Interviewer: The target is a bacterial ACT domain-containing protein: MAKAKKAKQLFFMIPDKAGLLDTVTAALAAAKVNISAICAYGMNRQATFMMTTSSNAKAKKALAKDKIRAKEYDVIVVEMSNKPGALQKVARRIGEAKINIKYMYGTPGAGKSATCVFSTSNDAKAIRLINK

The starting nanobody, numbered sequentially like the target, is: QVQLQESGGGLVQAGGSLRLSCAASGQTSDLFSMGWFRQAPGKEREFVALILLKFGAPYYADSVQGRFTISRDNAETTVYLQMNSLKPEDTAVYYCAAADGLAGARPADFDYWGQGTQVTVSS

In silico complex, binder last:
């Protein structure tokens, strides 16, 4: 069964240049912060980073040393089996309730589970529907 | 459905400033992206700026970077385009656009459009 909960995602933007992922991940590694899920992309000369971490407070402090000001935003973290169709079942429950998925990203786990991060038009309702 | 209403267009001399507003109404809780495009006569619609409403995160076309600022209100239903250091090349009809998801710089990324507001920059 999928399990959904509220979480805080870090978000930041920095000017796009080579080596940014190295810089960001080195800062977090030096602070002993694990990244549990990450999405990064470039658009219009800005690099955008969204992530969940083992400690957002430590991550924010580490990134600030490189003049990166990350902010926290509410998201849903959904843990599910790492089997074909697991994400589809979650997506169907959200879609049947007419809840819009504004964005999502995911990471397969090492074992039998996967973790996905969602932002929706109604996170509280989405959590209730996923956990039924 | 979402309806978009632009305002703030007009005539201004080169070097001047204008501020455009776009108010969204209807099912606005689904919106994630809002932005501005512009179209000069005989040309295709051109990306100007967009903002990811949740984050307040702005993105700009190269031609307006440093001169234009996009922002949004706390309710995330109105976006603004502050246009400074205006040039005759900025003359166009400016269209507000909105999307239920993450949008890039293509018109096809956007689900809803306003009627447009004319900006004319005289030399």
């Amino acid at each position: 069964m999928a399990k959904a909960k509220k979480a805080k995602q870090l978000f930041f933007m920095i000017p796009d240049k080579a080596g940014l992922l190295d810089t960001v991940t080195a800062a977090l590694a030096a602070a002993k912060v694990n990244i549990s899920a990450i999405c990064a992309y470039g658009m219009n000369r800005q690099a955008t980073f969204m992530m969940t971490t083992s400690s957002n407070a430590k991550a924010k402090k580490a990134l600030a040393k490189d003049k990166i000001r990350a902010k926290e935003y509410d998201v849903i973290v959904v843990e599910m089996s790492n089997k074909p169709g697991a994400l589809q079942k979650v997506a169907r429950r959200i879609g049947e309730a007419k809840i819009n998925i504004k964005y999502m990203y995911g990471t397969p786990g090492a074992g039998k589970s996967a973790t996905c991060v969602f932002s929706t038009s109604n996170d509280a309702k989405a959590i209730r529907l996923i956990n039924k | 459905q979402v309806q978009l209403q632009e305002s703030g267009g007009g005539l201004v001399q080169a070097g001047g400033s204008l501020r455009l507003s776009c108010a969204a109404s209807g099912q606005t809780s689904d919106l994630f992206s809002m932005g501005w495009f512009r179209q000069a006569p005989g040309k295709e619609r051109e990306f100007v700026a967009l903002i990811l409403l949740k984050f307040g995160a702005p993105y700009y076309a190269d031609s307006v970077q440093g001169r234009f600022t996009i922002s949004r209100d706390n309710a995330e239903t109105t976006v603004y385009l502050q246009m400074n250091s205006l040039k005759p090349e900025d003359t166009a009809v400016y269209y507000c656009a909105a999307a239920d998801g993450l949008a890039g710089a293509r018109p096809a990324d956007f689900d809803y459009w306003g009627q447009g507001t004319q900006v004319t920059v005289s030399s």

Designer: All the structures and outcomes here are model predictions, untested by experiment.

Interviewer: The first trial changes the binder's CDR2: P to M at position 58 and Y to F at position 59. What happens?

Designer: It ranks far lower than the starting design, which remains our reference. P58 only grazes target M13, but Y59 rests against target M13, M43 and N44 and hydrogen-bonds to T48. The variant has no reliable pose. Losing the tyrosine hydroxyl may matter, as may losing proline's rigidity.

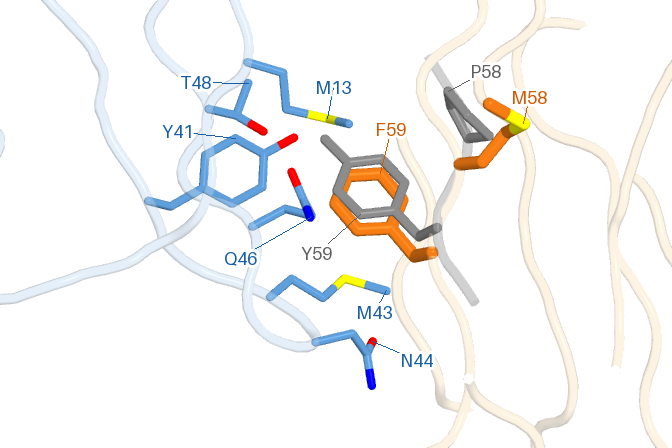
Y to F at position 59 and P to M at position 58 near target M13, M43 and T48, with old side chains gray, new ones orange and target residues blue. Throughout, dashed lines are the polar contacts of just the one model drawn; the discussion ignores those that don't recur across predictions.

Interviewer: What about S to R at position 29, in CDR1, with Y to H at position 59?

Designer: The pair is predicted to bind more weakly. R29 keeps the backbone hydrogen bond to target K102 and adds a bond to the backbone of S121. The smaller H59 still meets target M13 and M43 but loses N44 and T48, which may outweigh that gain.

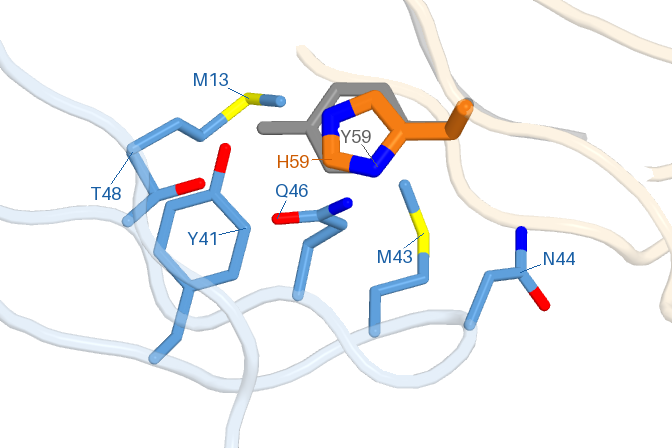
Y to H at position 59, beside target M13, M43, N44 and T48.

Interviewer: And L to I at position 31, with A to P at position 105 in CDR3?

Designer: This ranks higher and becomes the reference. I31 loses the backbone hydrogen bond to target K102. However, where A105 only brushed target N44, P105 packs against M43, and binder A57 gains contact with target M13. Better nonpolar packing could explain the improvement, though neither substitution is tested alone.

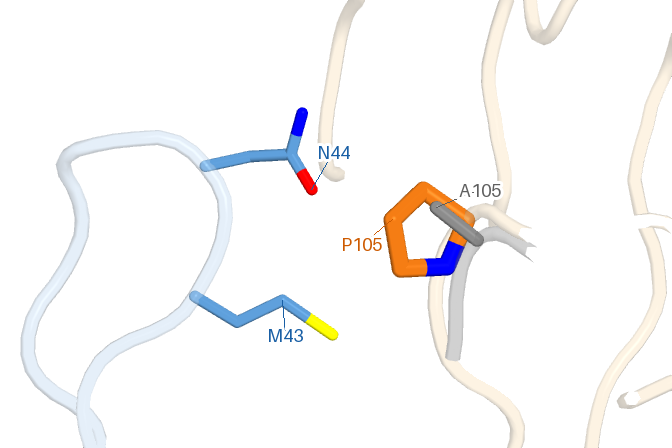
A to P at position 105, beside target M43 and N44.

Interviewer: How does A to V at position 103 fare?

Designer: It is predicted to be harmless but no better, so the reference keeps alanine. Both side chains hardly reach target M43. A new backbone hydrogen bond between binder L102 and target K102 brings no evident benefit.

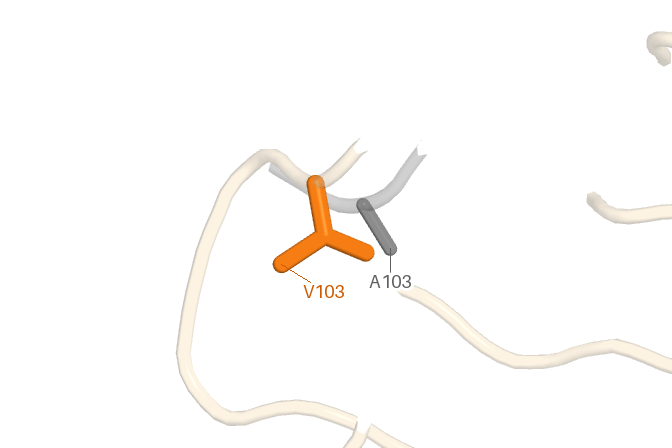
A to V at position 103, with no target residue close enough to draw.

Interviewer: Suppose we take K to L at position 54 and Y to K at position 59?

Designer: Predicted binding is much weaker, and the placement becomes uncertain. In the reference, K54 lies against target Y73 and hydrogen-bonds to Y103, S119 and the D74 backbone. Leucine's side chain cannot make such bonds, and lysine at 59 lacks the ring that covers the target's methionines.

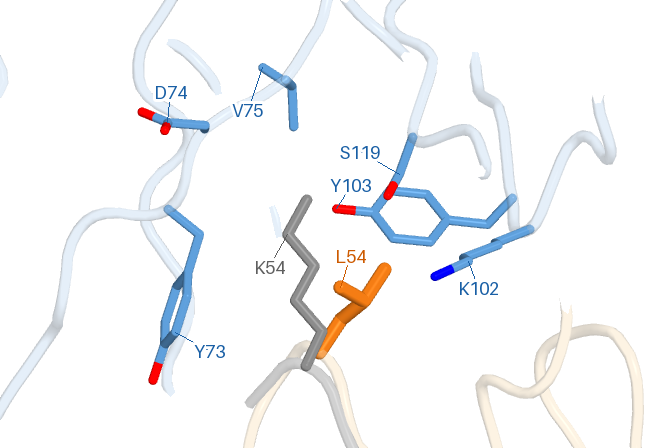
K to L at position 54, laid onto the reference pose near target Y73, D74, Y103 and S119.

Interviewer: Next, F to Y at position 32 and L to M at position 102?

Designer: Together they are predicted to be very harmful, leaving no dependable pose. Binder F32 packs against target K102 and Y103, and binder L102 also leans on Y103. An added hydroxyl or a more flexible chain might disturb this shared patch, but I cannot separate their effects.

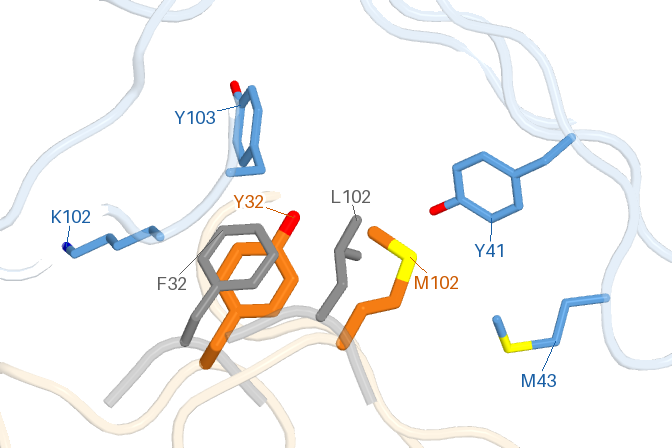
F to Y at position 32 and L to M at position 102, near target Y41, M43, K102 and Y103.

Interviewer: What comes of K to S at position 54 with F to D at position 55?

Designer: The variant ranks far lower and cannot be placed with confidence. F55 normally nestles among target F11, M50, Y73 and Y103, with its backbone bonded to Y73. Aspartate would put a charge into those hydrophobic surroundings, while serine is probably too short to reach K54's partners.

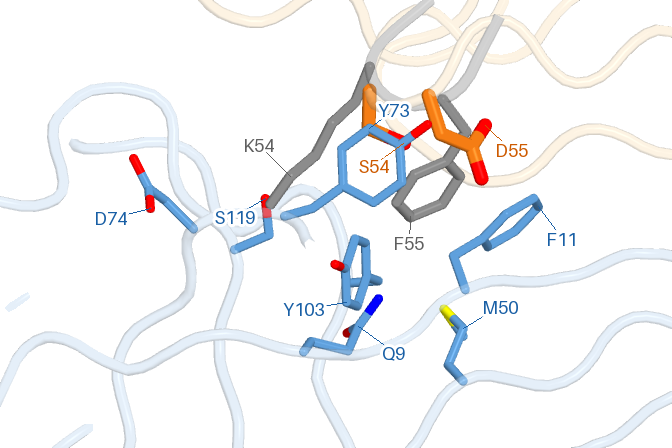
K to S at position 54 and F to D at position 55, laid onto the reference pose near target F11, M50, Y73 and Y103.

Interviewer: In CDR1, how about S to I at position 29 and D to P at position 30?

Designer: These are predicted to bind far more weakly, with no settled pose. The backbones of S29 and D30 hydrogen-bond to target K102 and N100, respectively. Proline has no amide hydrogen and restricts the backbone, so it could disrupt that arrangement, though isoleucine may contribute.

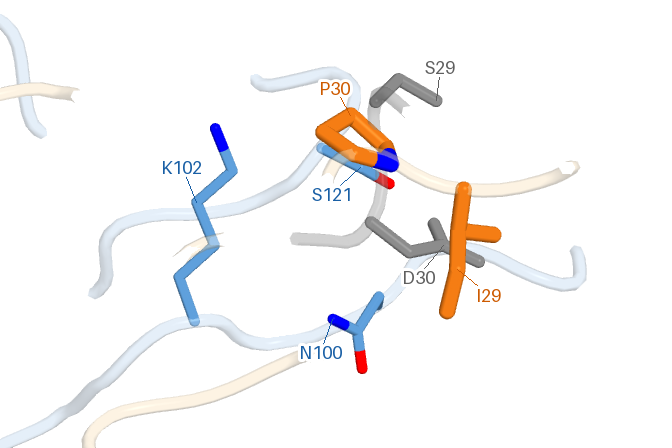
S to I at position 29 and D to P at position 30, near target N100, K102 and S121.

Interviewer: And Y to W at position 59 with G to R at position 101?

Designer: That ranks far below the reference, and its pose is unresolved. Tryptophan is bulkier than Y59 and cannot put a hydroxyl beside target T48. G101 sits just within reach of target K102, so arginine there could bring crowding and charge repulsion.

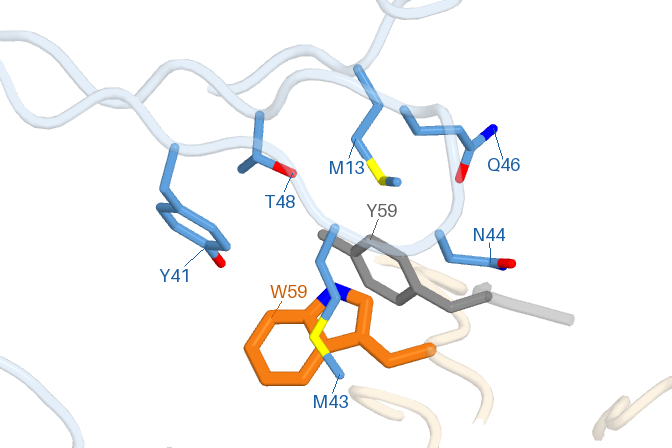
Y to W at position 59, near target M13, M43, Q46 and T48.

Interviewer: What of Y to I at position 59 and L to I at position 102?

Designer: The combination is predicted to be harmful. I102 still packs against target Y103. I59 keeps target M13 and N44 but gives up M43, Q46 and the T48 bond. Binder D30 also loses target N100, and binder L50 loses M43. Hydrophobicity alone seems a poor replacement for tyrosine.

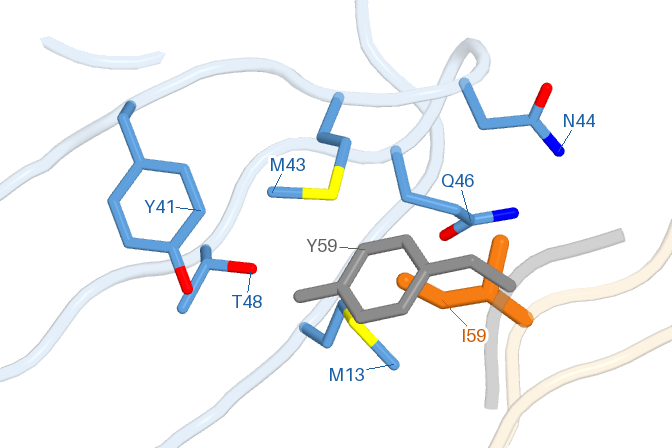
Y to I at position 59, beside target M13, M43, N44 and T48.

Interviewer: Then D to P at position 30 with L to D at position 52?

Designer: Predicted binding is far weaker, without a trustworthy pose. Proline again threatens the backbone bond to target N100. L52 has only slight contact with target Y41, but a charge there might unsettle CDR2. Either could be responsible.

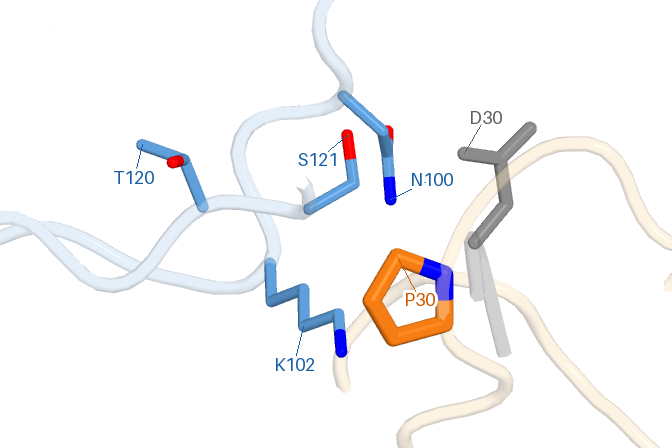
D to P at position 30, laid onto the reference pose near target N100, K102 and S121.

Interviewer: How do S to T at position 29 and F to L at position 55 compare?

Designer: They rank much lower, and no clear pose emerges. Threonine could in principle keep the backbone bond to target K102. I suspect leucine more, since it lacks the flat ring that fits among the target's aromatic residues, but the trial does not isolate it.

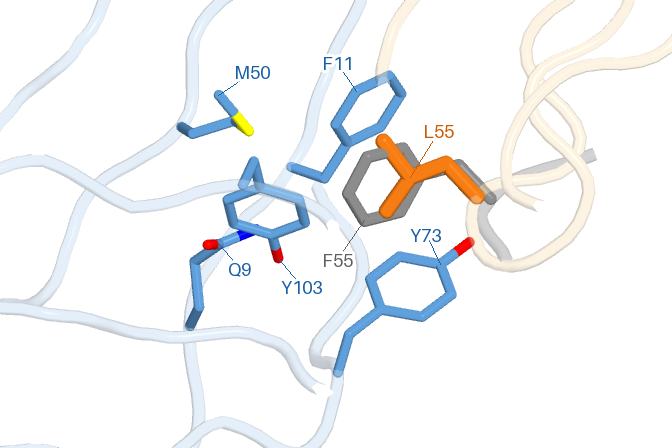
F to L at position 55, laid onto the reference pose near target F11, M50, Y73 and Y103.

Interviewer: What about Y to E at position 59 and D to S at position 100?

Designer: This variant is predicted to bind more weakly. S100 preserves the backbone bond to target N100. E59 touches target M13 and hydrogen-bonds to N44, but loses M43, Q46 and T48. Binder L50 and A57 also lose their methionine contacts, suggesting that the tyrosine supports nearby packing.

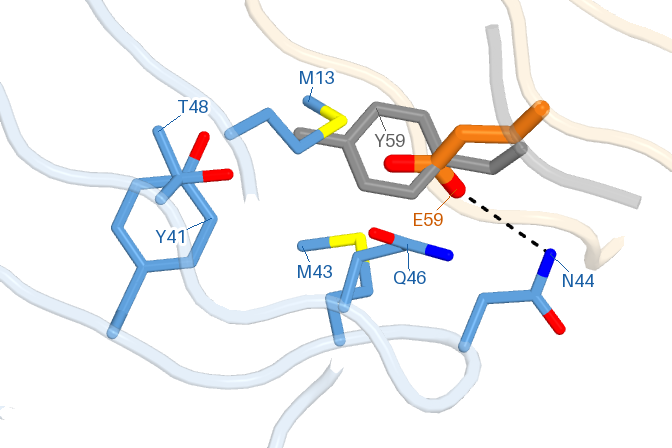
Y to E at position 59, beside target M13, M43, N44 and T48.

Interviewer: And L to T at position 52 with F to A at position 55?

Designer: They are predicted to be very harmful, and the binder's position is uncertain. L52 offers little contact to lose, whereas alanine removes the whole F55 ring, probably leaving a gap against target F11, M50, Y73 and Y103.

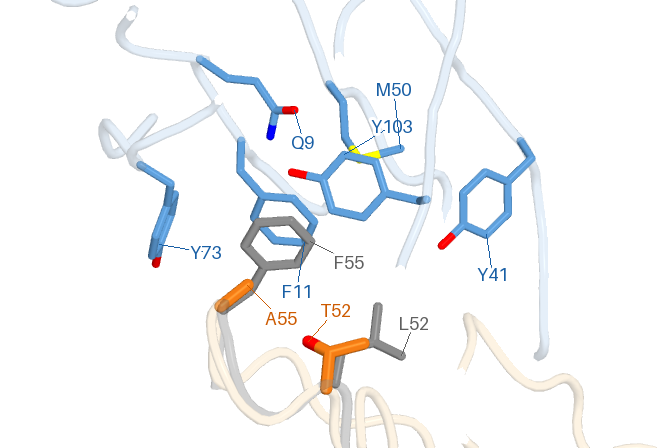
L to T at position 52 and F to A at position 55, laid onto the reference pose near target F11, Y41, M50 and Y73.

Interviewer: What does D to G at position 100 do?

Designer: It is predicted to be helpful, giving a new reference. Glycine makes the same backbone bond to target N100, so the contacts do not explain the gain. Shedding a charge or freeing the loop might help.

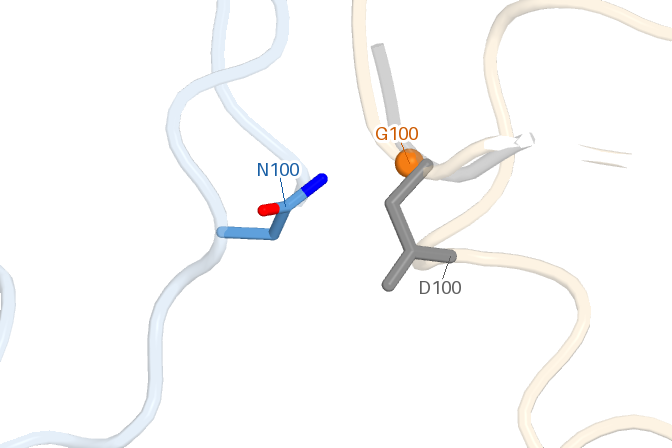
D to G at position 100, beside target N100.

Interviewer: And F to M at position 32 with P to S at position 105?

Designer: The pair is predicted to bind more tightly and is carried forward. M32 packs against target K102 and Y103 as phenylalanine did, while S105 trades proline's packing on M43 for glancing contact with M43 and N44. Flexible methionine may fit better, but the contacts give no clear reason.

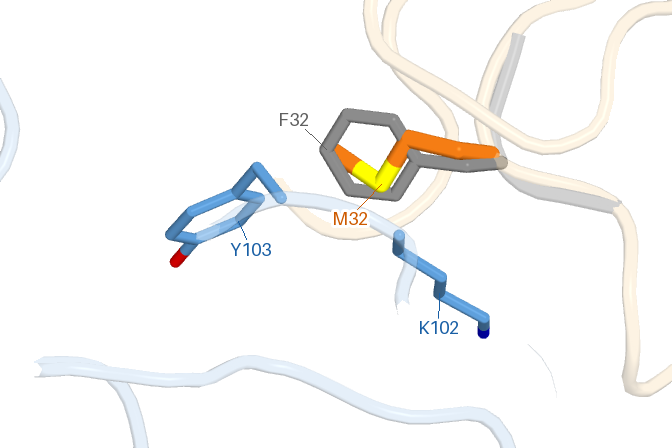
F to M at position 32, beside target K102 and Y103.

Interviewer: Which design is best overall?

Designer: That one, which ranks far higher than the start and has a confidently predicted interface. It carries I31, M32, G100 and S105: QVQLQESGGGLVQAGGSLRLSCAASGQTSDIMSMGWFRQAPGKEREFVALILLKFGAPYYADSVQGRFTISRDNAETTVYLQMNSLKPEDTAVYYCAAAGGLAGSRPADFDYWGQGTQVTVSS

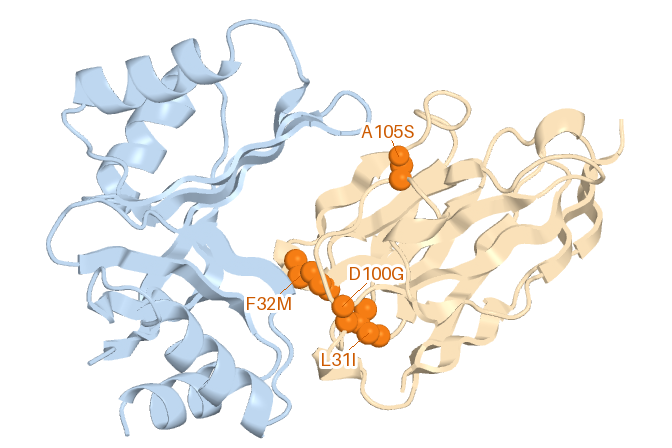
The final complex, with the target pale blue, the binder pale orange and side chains that differ from the start as orange spheres.

Interviewer: So what does this target want from a binder?

Designer: The predictions favor a CDR2 with phenylalanine at 55 in the target's aromatic patch, lysine at 54 for hydrogen bonding, and tyrosine at 59 covering target M13 and M43 while bonding to T48. Every variant altering these ranks lower, though each carries a second substitution. Binder L50 and A57 add nonpolar packing, and framework D62 forms a salt bridge with target R45.

They also favor backbone bonds from binder positions 29, 30 and 100 to target K102 and N100, with glycine preferred over aspartate at 100. Nonpolar side chains at binder positions 32 and 102, here methionine and leucine, suit target Y103, while 105 need not pack closely. They argue against proline at 30, a smaller or charged residue at 55, and replacing the side chains at 54 or 59.